Biochemist: What is the target, and where does the binder sit?

Structural biologist: It is a Fusobacterium protein containing a bacterial type II secretion system protein E domain. A 69-residue minibinder pairs its strands with the target's and lays helices over nearby, largely hydrophobic surfaces. All structures and outcomes here are predicted rather than measured, and real binding may differ.

Biochemist: The target sequence is MKSALRQDPDILLIGEIRDLESLQSALYFAESGHLVFSTLHTGNCVESIHKILSLSPKEKQEEVRQRLSSSLRWMIAQELVKGKENGRIALFELLKNTKAVANMIYSGRELQLPSILESSFSQGMCTKEKSREYWVQKGKLERI

The starting binder is VVVFLFLGSRSALASFDPDDDDLKIKLFDESDSEARRRRRRRAIALAKPLVRADRNGEPPFEAVAKILQ

Backbone model:
């Protein structure tokens, strides 16, 4: 795996982080100067942080928090819902790893992230509700 | 439900050219399913507006909304 990086790719894709080995590879490559893209089968940003920690033994979780707080750039949690017409609409929350967010991840305060997402649209973040309002305004979803 | 993760250092972001039509991509997952290929293509497409948002403050919301559609 490490020798493949001598080709110097623009993006490294790890299809899914599902275990400690894939988590450690993703963090290692990100810390080694690469842009790494991966996925989780989770429903929101908080759940995703907890899933990442759960892949690690307890004695490594403080280290994983530090590495994640330093290496994360963006997290996008998608949910498909039924649109007005045939088909599905993607609702999403969008998390940018600002200094405030990194501090919350590092210190174990990720349960406060929904408040940050709600208040930080000008910084490029959003809640699923904000994305729902966008699609309602575009006529693709019904107002609730 | 799926969560997309972007990880990297600030130097990796500075090195990434979001306007490059010939991006070099290394895959570590050998799945050949069409659904997984579509997810990967969407993830690559997402990288561009997110890097632009990081580098020069372009609002990412509408680009992300359209790509996920």
């Amino acid at each position: 795996m490490k020798s493949a990086l001598r080709q110097d790719p623009d993006i490294l894709l790890i299809g899914e982080i599902r275990d400690l080995e894939s988590l450690q590879s993703a963090l290692y490559f990100a810390e080694s100067g690469h842009l790494v893209f991966s996925t989780l089968h989770t429903g929101n940003c908080v759940e995703s942080i907890h899933k990442i920690l759960s892949l690690s033994p307890k004695e490594k979780q403080e280290e994983v928090r530090q590495r994640l707080s330093s290496s994360l750039r963006w997290m996008i949690a998608q949910e498909l819902v039924k649109g007005k017409e045939n088909g599905r609409i993607a609702l999403f929350e969008l998390l940018k790893n600002t200094k405030a967010v990194a501090n919350m991840i590092y210190s174990g305060r990720e349960l406060q992230l929904p408040s940050i997402l709600e208040s930080s649209f000008s910084q490029g973040m959003c809640t699923k509700e904000k994305s729902r309002e966008y699609w309602v305004q575009k006529g693709k979803l019904e107002r609730i | 439900v799926v969560v997309f993760l972007f990880l990297g250092s600030r130097s990796a972001l500075a090195s990434f050219d979001p306007d490059d039509d010939d991006l070099k991509i290394k895959l570590f997952d050998e799945s050949d399913s069409e659904a997984r290929r579509r997810r990967r293509r969407r993830a690559i497409a997402l990288a561009k507006p997110l890097v632009r948002a990081d580098r020069n403050g372009e609002p990412p919301f509408e680009a992300v909304a359209k790509i996920l559609q």

What do S11->A and K24->M do in the first trial?

Structural biologist: The design ranks about the same. Binder position 11 has no steady contact either way. M24 adds packing on target P9 and keeps the backbone hydrogen bonds to target D10 and I11, which need no particular side chain.

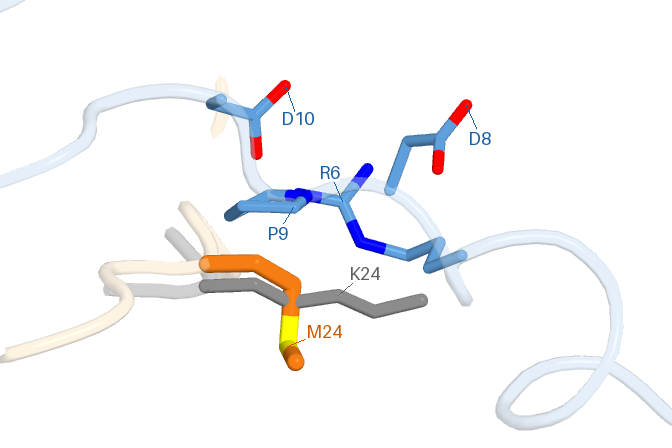
K24->M near target R6, D8, P9 and D10, with the old side chain gray, the new one orange and target residues blue. These views use one predicted model apiece and draw its polar contacts as dashes; some don't hold up in repeat predictions, and the text doesn't count them.

Biochemist: What about L7->F?

Structural biologist: The ranking holds level. Leucine rests against target A26, S71 and L72. The larger ring also reaches target I17, L27 and V36, with no evident benefit.

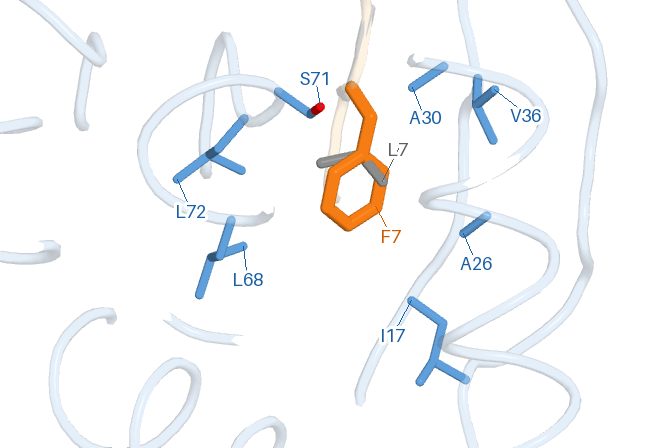
L7->F among target I17, A26, V36, S71 and L72.

Biochemist: And R36->F with L50->W?

Structural biologist: That pair ranks far worse. F36 removes a like-charge approach to target R18 but finds no steady partner. L50 packs against target W74 and hydrogen-bonds to it through the backbone, whereas W50 lies against target L35, F37 and R73. Distant contacts shift too, so the bulky indole may disturb the fit, though neither substitution is tested alone.

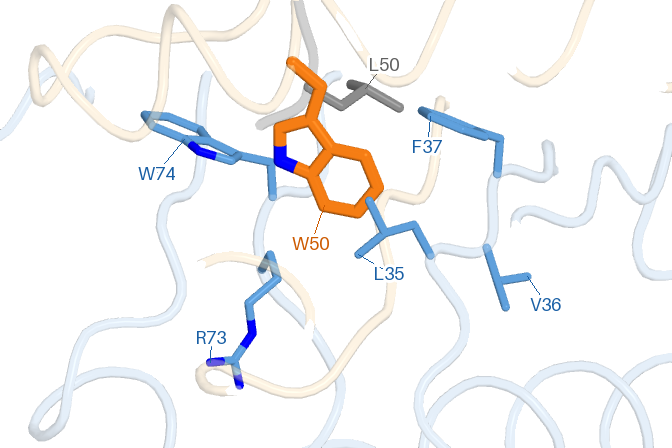
L50->W near target L35, F37, R73 and W74, with the old binder laid onto the new pose.

Biochemist: How does K26->W fare?

Structural biologist: It makes no real difference. Tryptophan keeps lysine's packing on target P9 and L12 and adds target A4 and L5. The strand pairing, which may matter more, is unchanged.

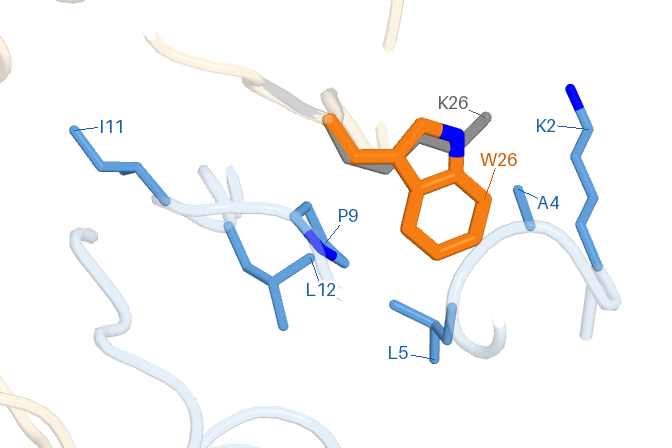
K26->W beside target A4, L5, P9 and L12.

Biochemist: What happens with D29->N?

Structural biologist: The rank stays put. The neutral amide loses aspartate's contact with target G15, suggesting that this loop contact contributes little.

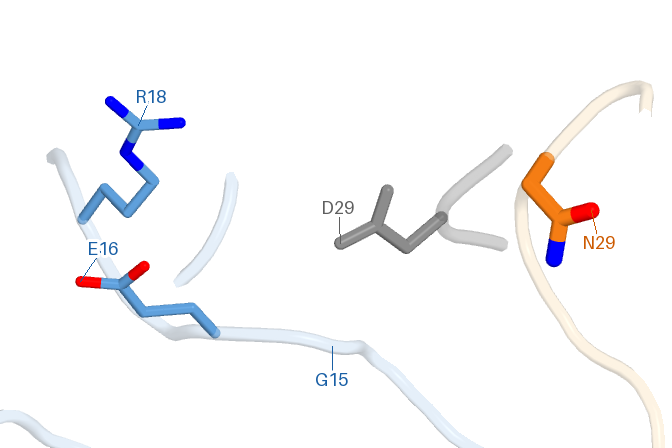
D29->N near target G15, E16 and R18.

Biochemist: And L7->G?

Structural biologist: It ranks alongside the running best. Glycine gives up the packing on target A26, S71 and L72 but retains the backbone hydrogen bond to target V36. The backbone seems to be what counts here.

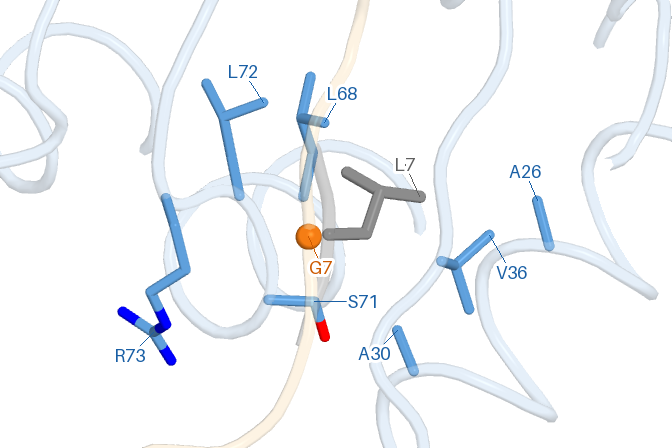
L7->G facing target A26, V36, S71 and L72.

Biochemist: What does V3->A do?

Structural biologist: The ranking is essentially unchanged. Alanine loses packing on target T42 and M75 but still meets target A77. Binder positions 2 and 3 gain backbone hydrogen bonds to target T42, which may compensate.

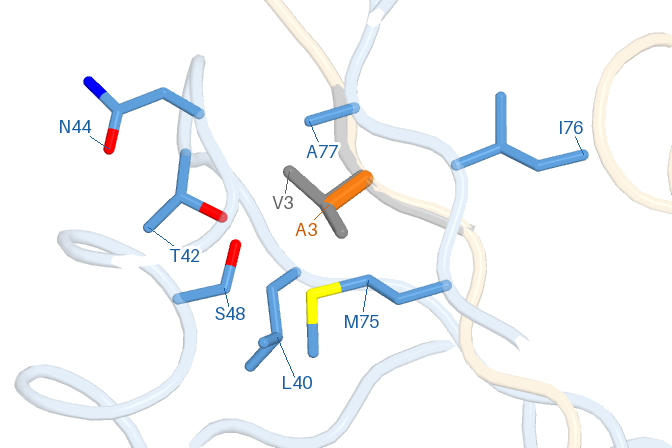
V3->A near target L40, T42, M75 and A77.

Biochemist: How about L5->V?

Structural biologist: The result is a near tie. The shorter side chain trades target L72 for L40, keeping the packing on target M75 and the backbone pairing with target S38. The starting design remains the running best.

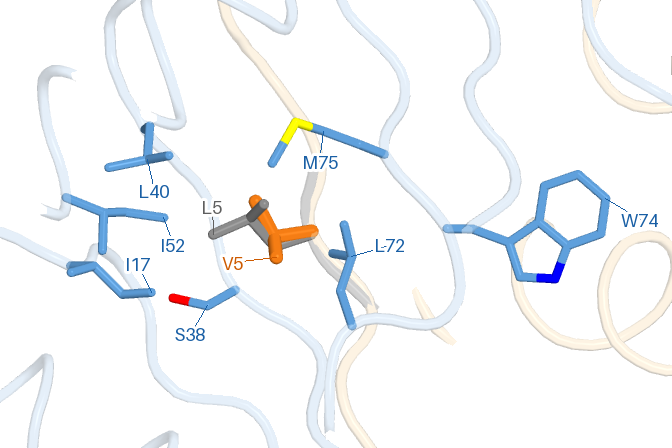
L5->V among target S38, L40, L72 and M75.

Biochemist: What comes of V1->S with P59->L?

Structural biologist: This design ranks better and becomes the running best. V1 packs against target T42, G43 and E79, which serine only brushes. P59 has no steady contact, while leucine reaches target F121 and S122. A hydrophobic side chain against that aromatic ring plausibly helps, but the trial cannot separate the substitutions.

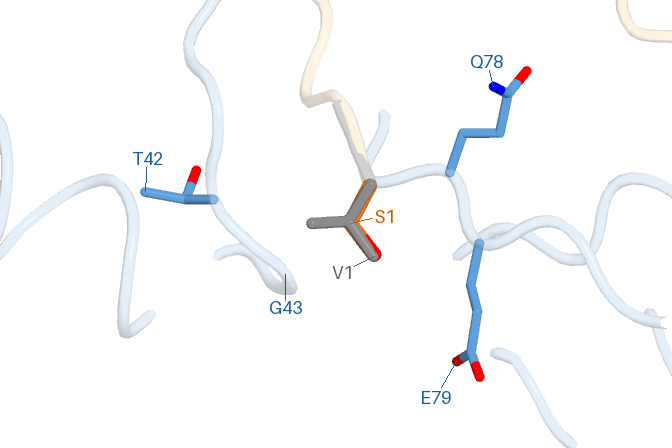
V1->S beside target T42, G43, Q78 and E79.

Biochemist: On that background, what about R10->Y with F61->D?

Structural biologist: Together they rank far worse. Y10 replaces a like-charge approach to target R73 with a hydrogen bond, which looks harmless. F61 nestles among target F92, F121, C126, K130, S131 and Y134, and aspartate keeps only F121. Binder L59 also loses its contacts. A small charged group in an aromatic pocket is the likelier cause, although it is not isolated.

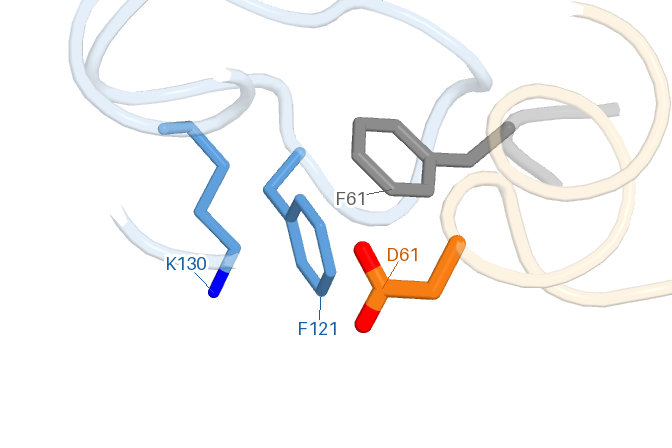
F61->D near target F121 and K130, with the old binder laid onto the new pose.

Biochemist: And R42->S?

Structural biologist: The ranking hardly moves. Arginine only grazes target Q78, so there is probably little to lose when serine makes no steady contact.

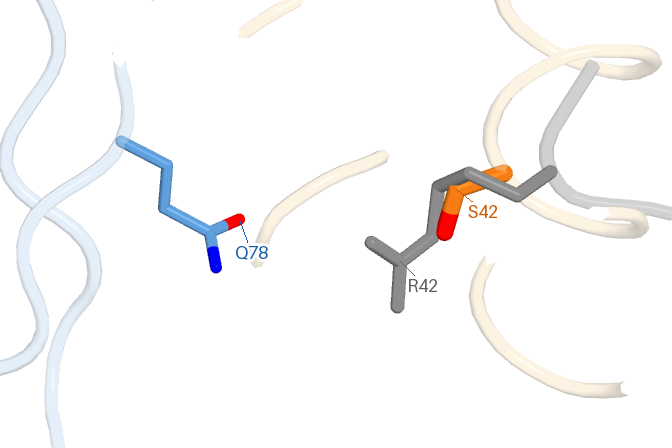
R42->S near target Q78.

Biochemist: What about K24->M with R42->T?

Structural biologist: They leave the rank about where it is. M24 adds target Q7 to its packing on target P9 and keeps the backbone bonds, while T42 drops the glancing contact with target Q78. Both positions again look tolerant.

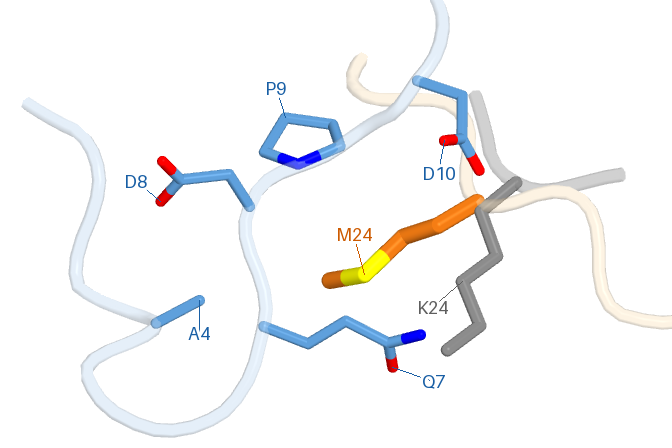
K24->M beside target Q7, P9 and D10.

Biochemist: How does the binder's L13->V fare?

Structural biologist: It ranks better and is carried forward with S1 and L59. Leucine contacts target L35 and R73, whereas valine contacts target R73 and W74. Binder F6 now reaches target L35, and binder R39 meets target G15. The smaller side chain may let the first helix and its neighbours settle more comfortably.

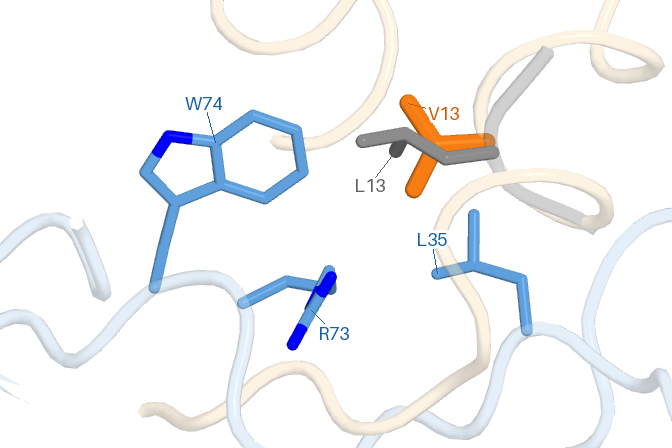
L13->V against target L35, R73 and W74.

Biochemist: What do L5->I and D22->R give?

Structural biologist: No appreciable change in rank. In the running best, binder L5 lies against target I17, S38, T39 and L40, and isoleucine exchanges target I17 and T39 for L72 and M75. Binder position 22 only skims target D10 with either charge, and no salt bridge appears.

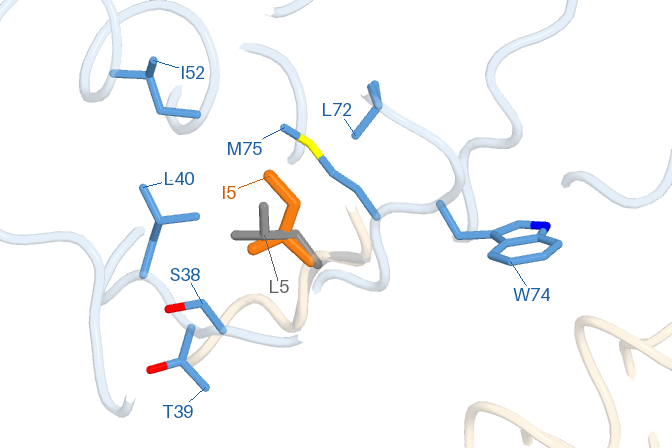
L5->I among target S38, L40, L72 and M75.

Biochemist: And S9->T?

Structural biologist: It comes out about even. Both small polar residues make only light contact around target A30, G33 and R73, so the added methyl apparently finds little to grip.

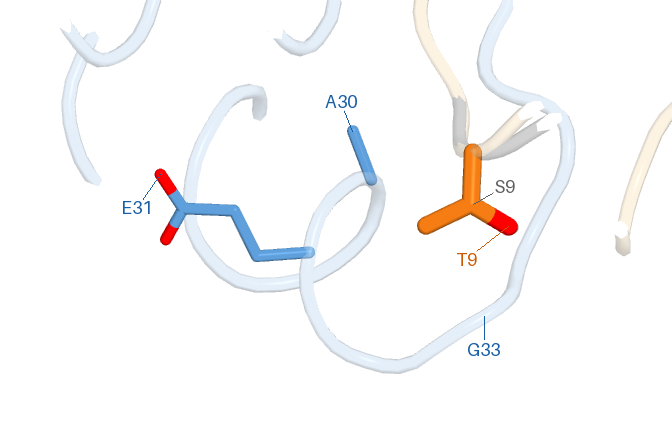
S9->T near target A30, E31 and G33.

Biochemist: What does L7->F do on this running best?

Structural biologist: Once more it ranks about the same. The ring keeps leucine's contacts and adds target I17, L27, V36 and L68, showing that extra contact need not improve a design.

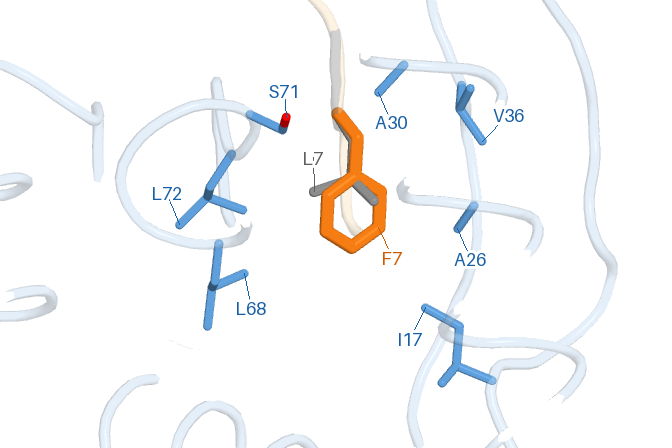
L7->F among target I17, A26, V36, L68 and L72.

Biochemist: And L7->W with R40->L?

Structural biologist: The combination ranks worse. W7 reaches target I17, L27, V36 and L68 and hydrogen-bonds to target S38, but leaves target S71 and L72. Binder L40 packs on target L13 and G15, where arginine only grazes the former. Meanwhile binder F6 loses target L35, and binder R39 loses target G15. Since glycine at binder position 7 sheds its packing harmlessly, lost contact there is a poor explanation. Tryptophan's bulk may displace neighbours, or R40->L may be responsible.

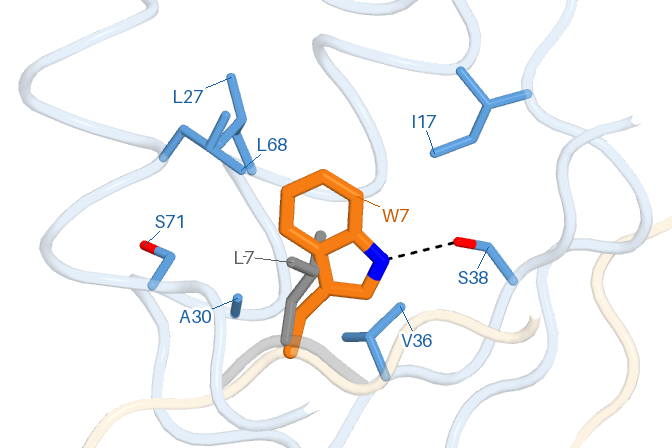
L7->W among target I17, L27, V36, S38 and L68.

Biochemist: Which design is best overall?

Structural biologist: The one carrying V1->S, L13->V and P59->L. It ranks better than the start, and its interface is predicted with confidence. Its sequence is SVVFLFLGSRSAVASFDPDDDDLKIKLFDESDSEARRRRRRRAIALAKPLVRADRNGELPFEAVAKILQ

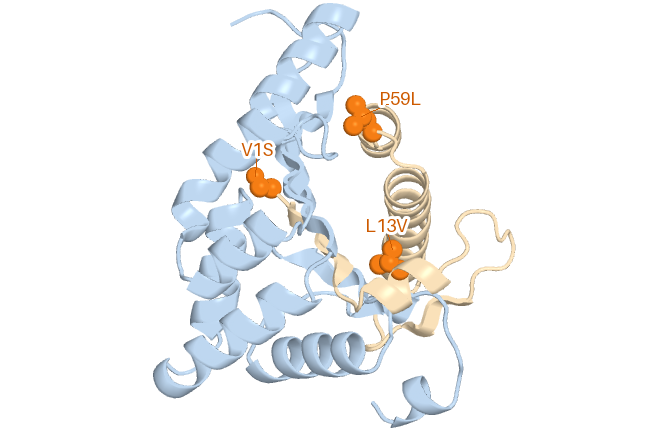
The final complex, with the target pale blue, the binder pale orange and the substituted side chains as orange spheres.

Biochemist: So what does this target want from a binder?

Structural biologist: The predictions favor backbone pairing through binder positions 2 to 7 and 24 to 28, with the binder's aromatic F4 and F6 against target F37. Binder F61 sits among target F92, F121 and Y134, supported by the nonpolar V64, A65 and L68 of its own helix. Binder L50 covers target W74, and binder D54 forms a salt bridge with target K96.

On the binder, they favor compact valine at 13, and leucine at 59 together with serine at 1. Positions 3 and 5 accept the other aliphatic residues tried, 7 accepts glycine, leucine or phenylalanine, and the substitutions at 9, 11, 22, 24, 26, 29 and 42 change little. The predictions argue against aspartate at 61 and tryptophan at 50 or 7, with the caution that each appears only alongside a second substitution.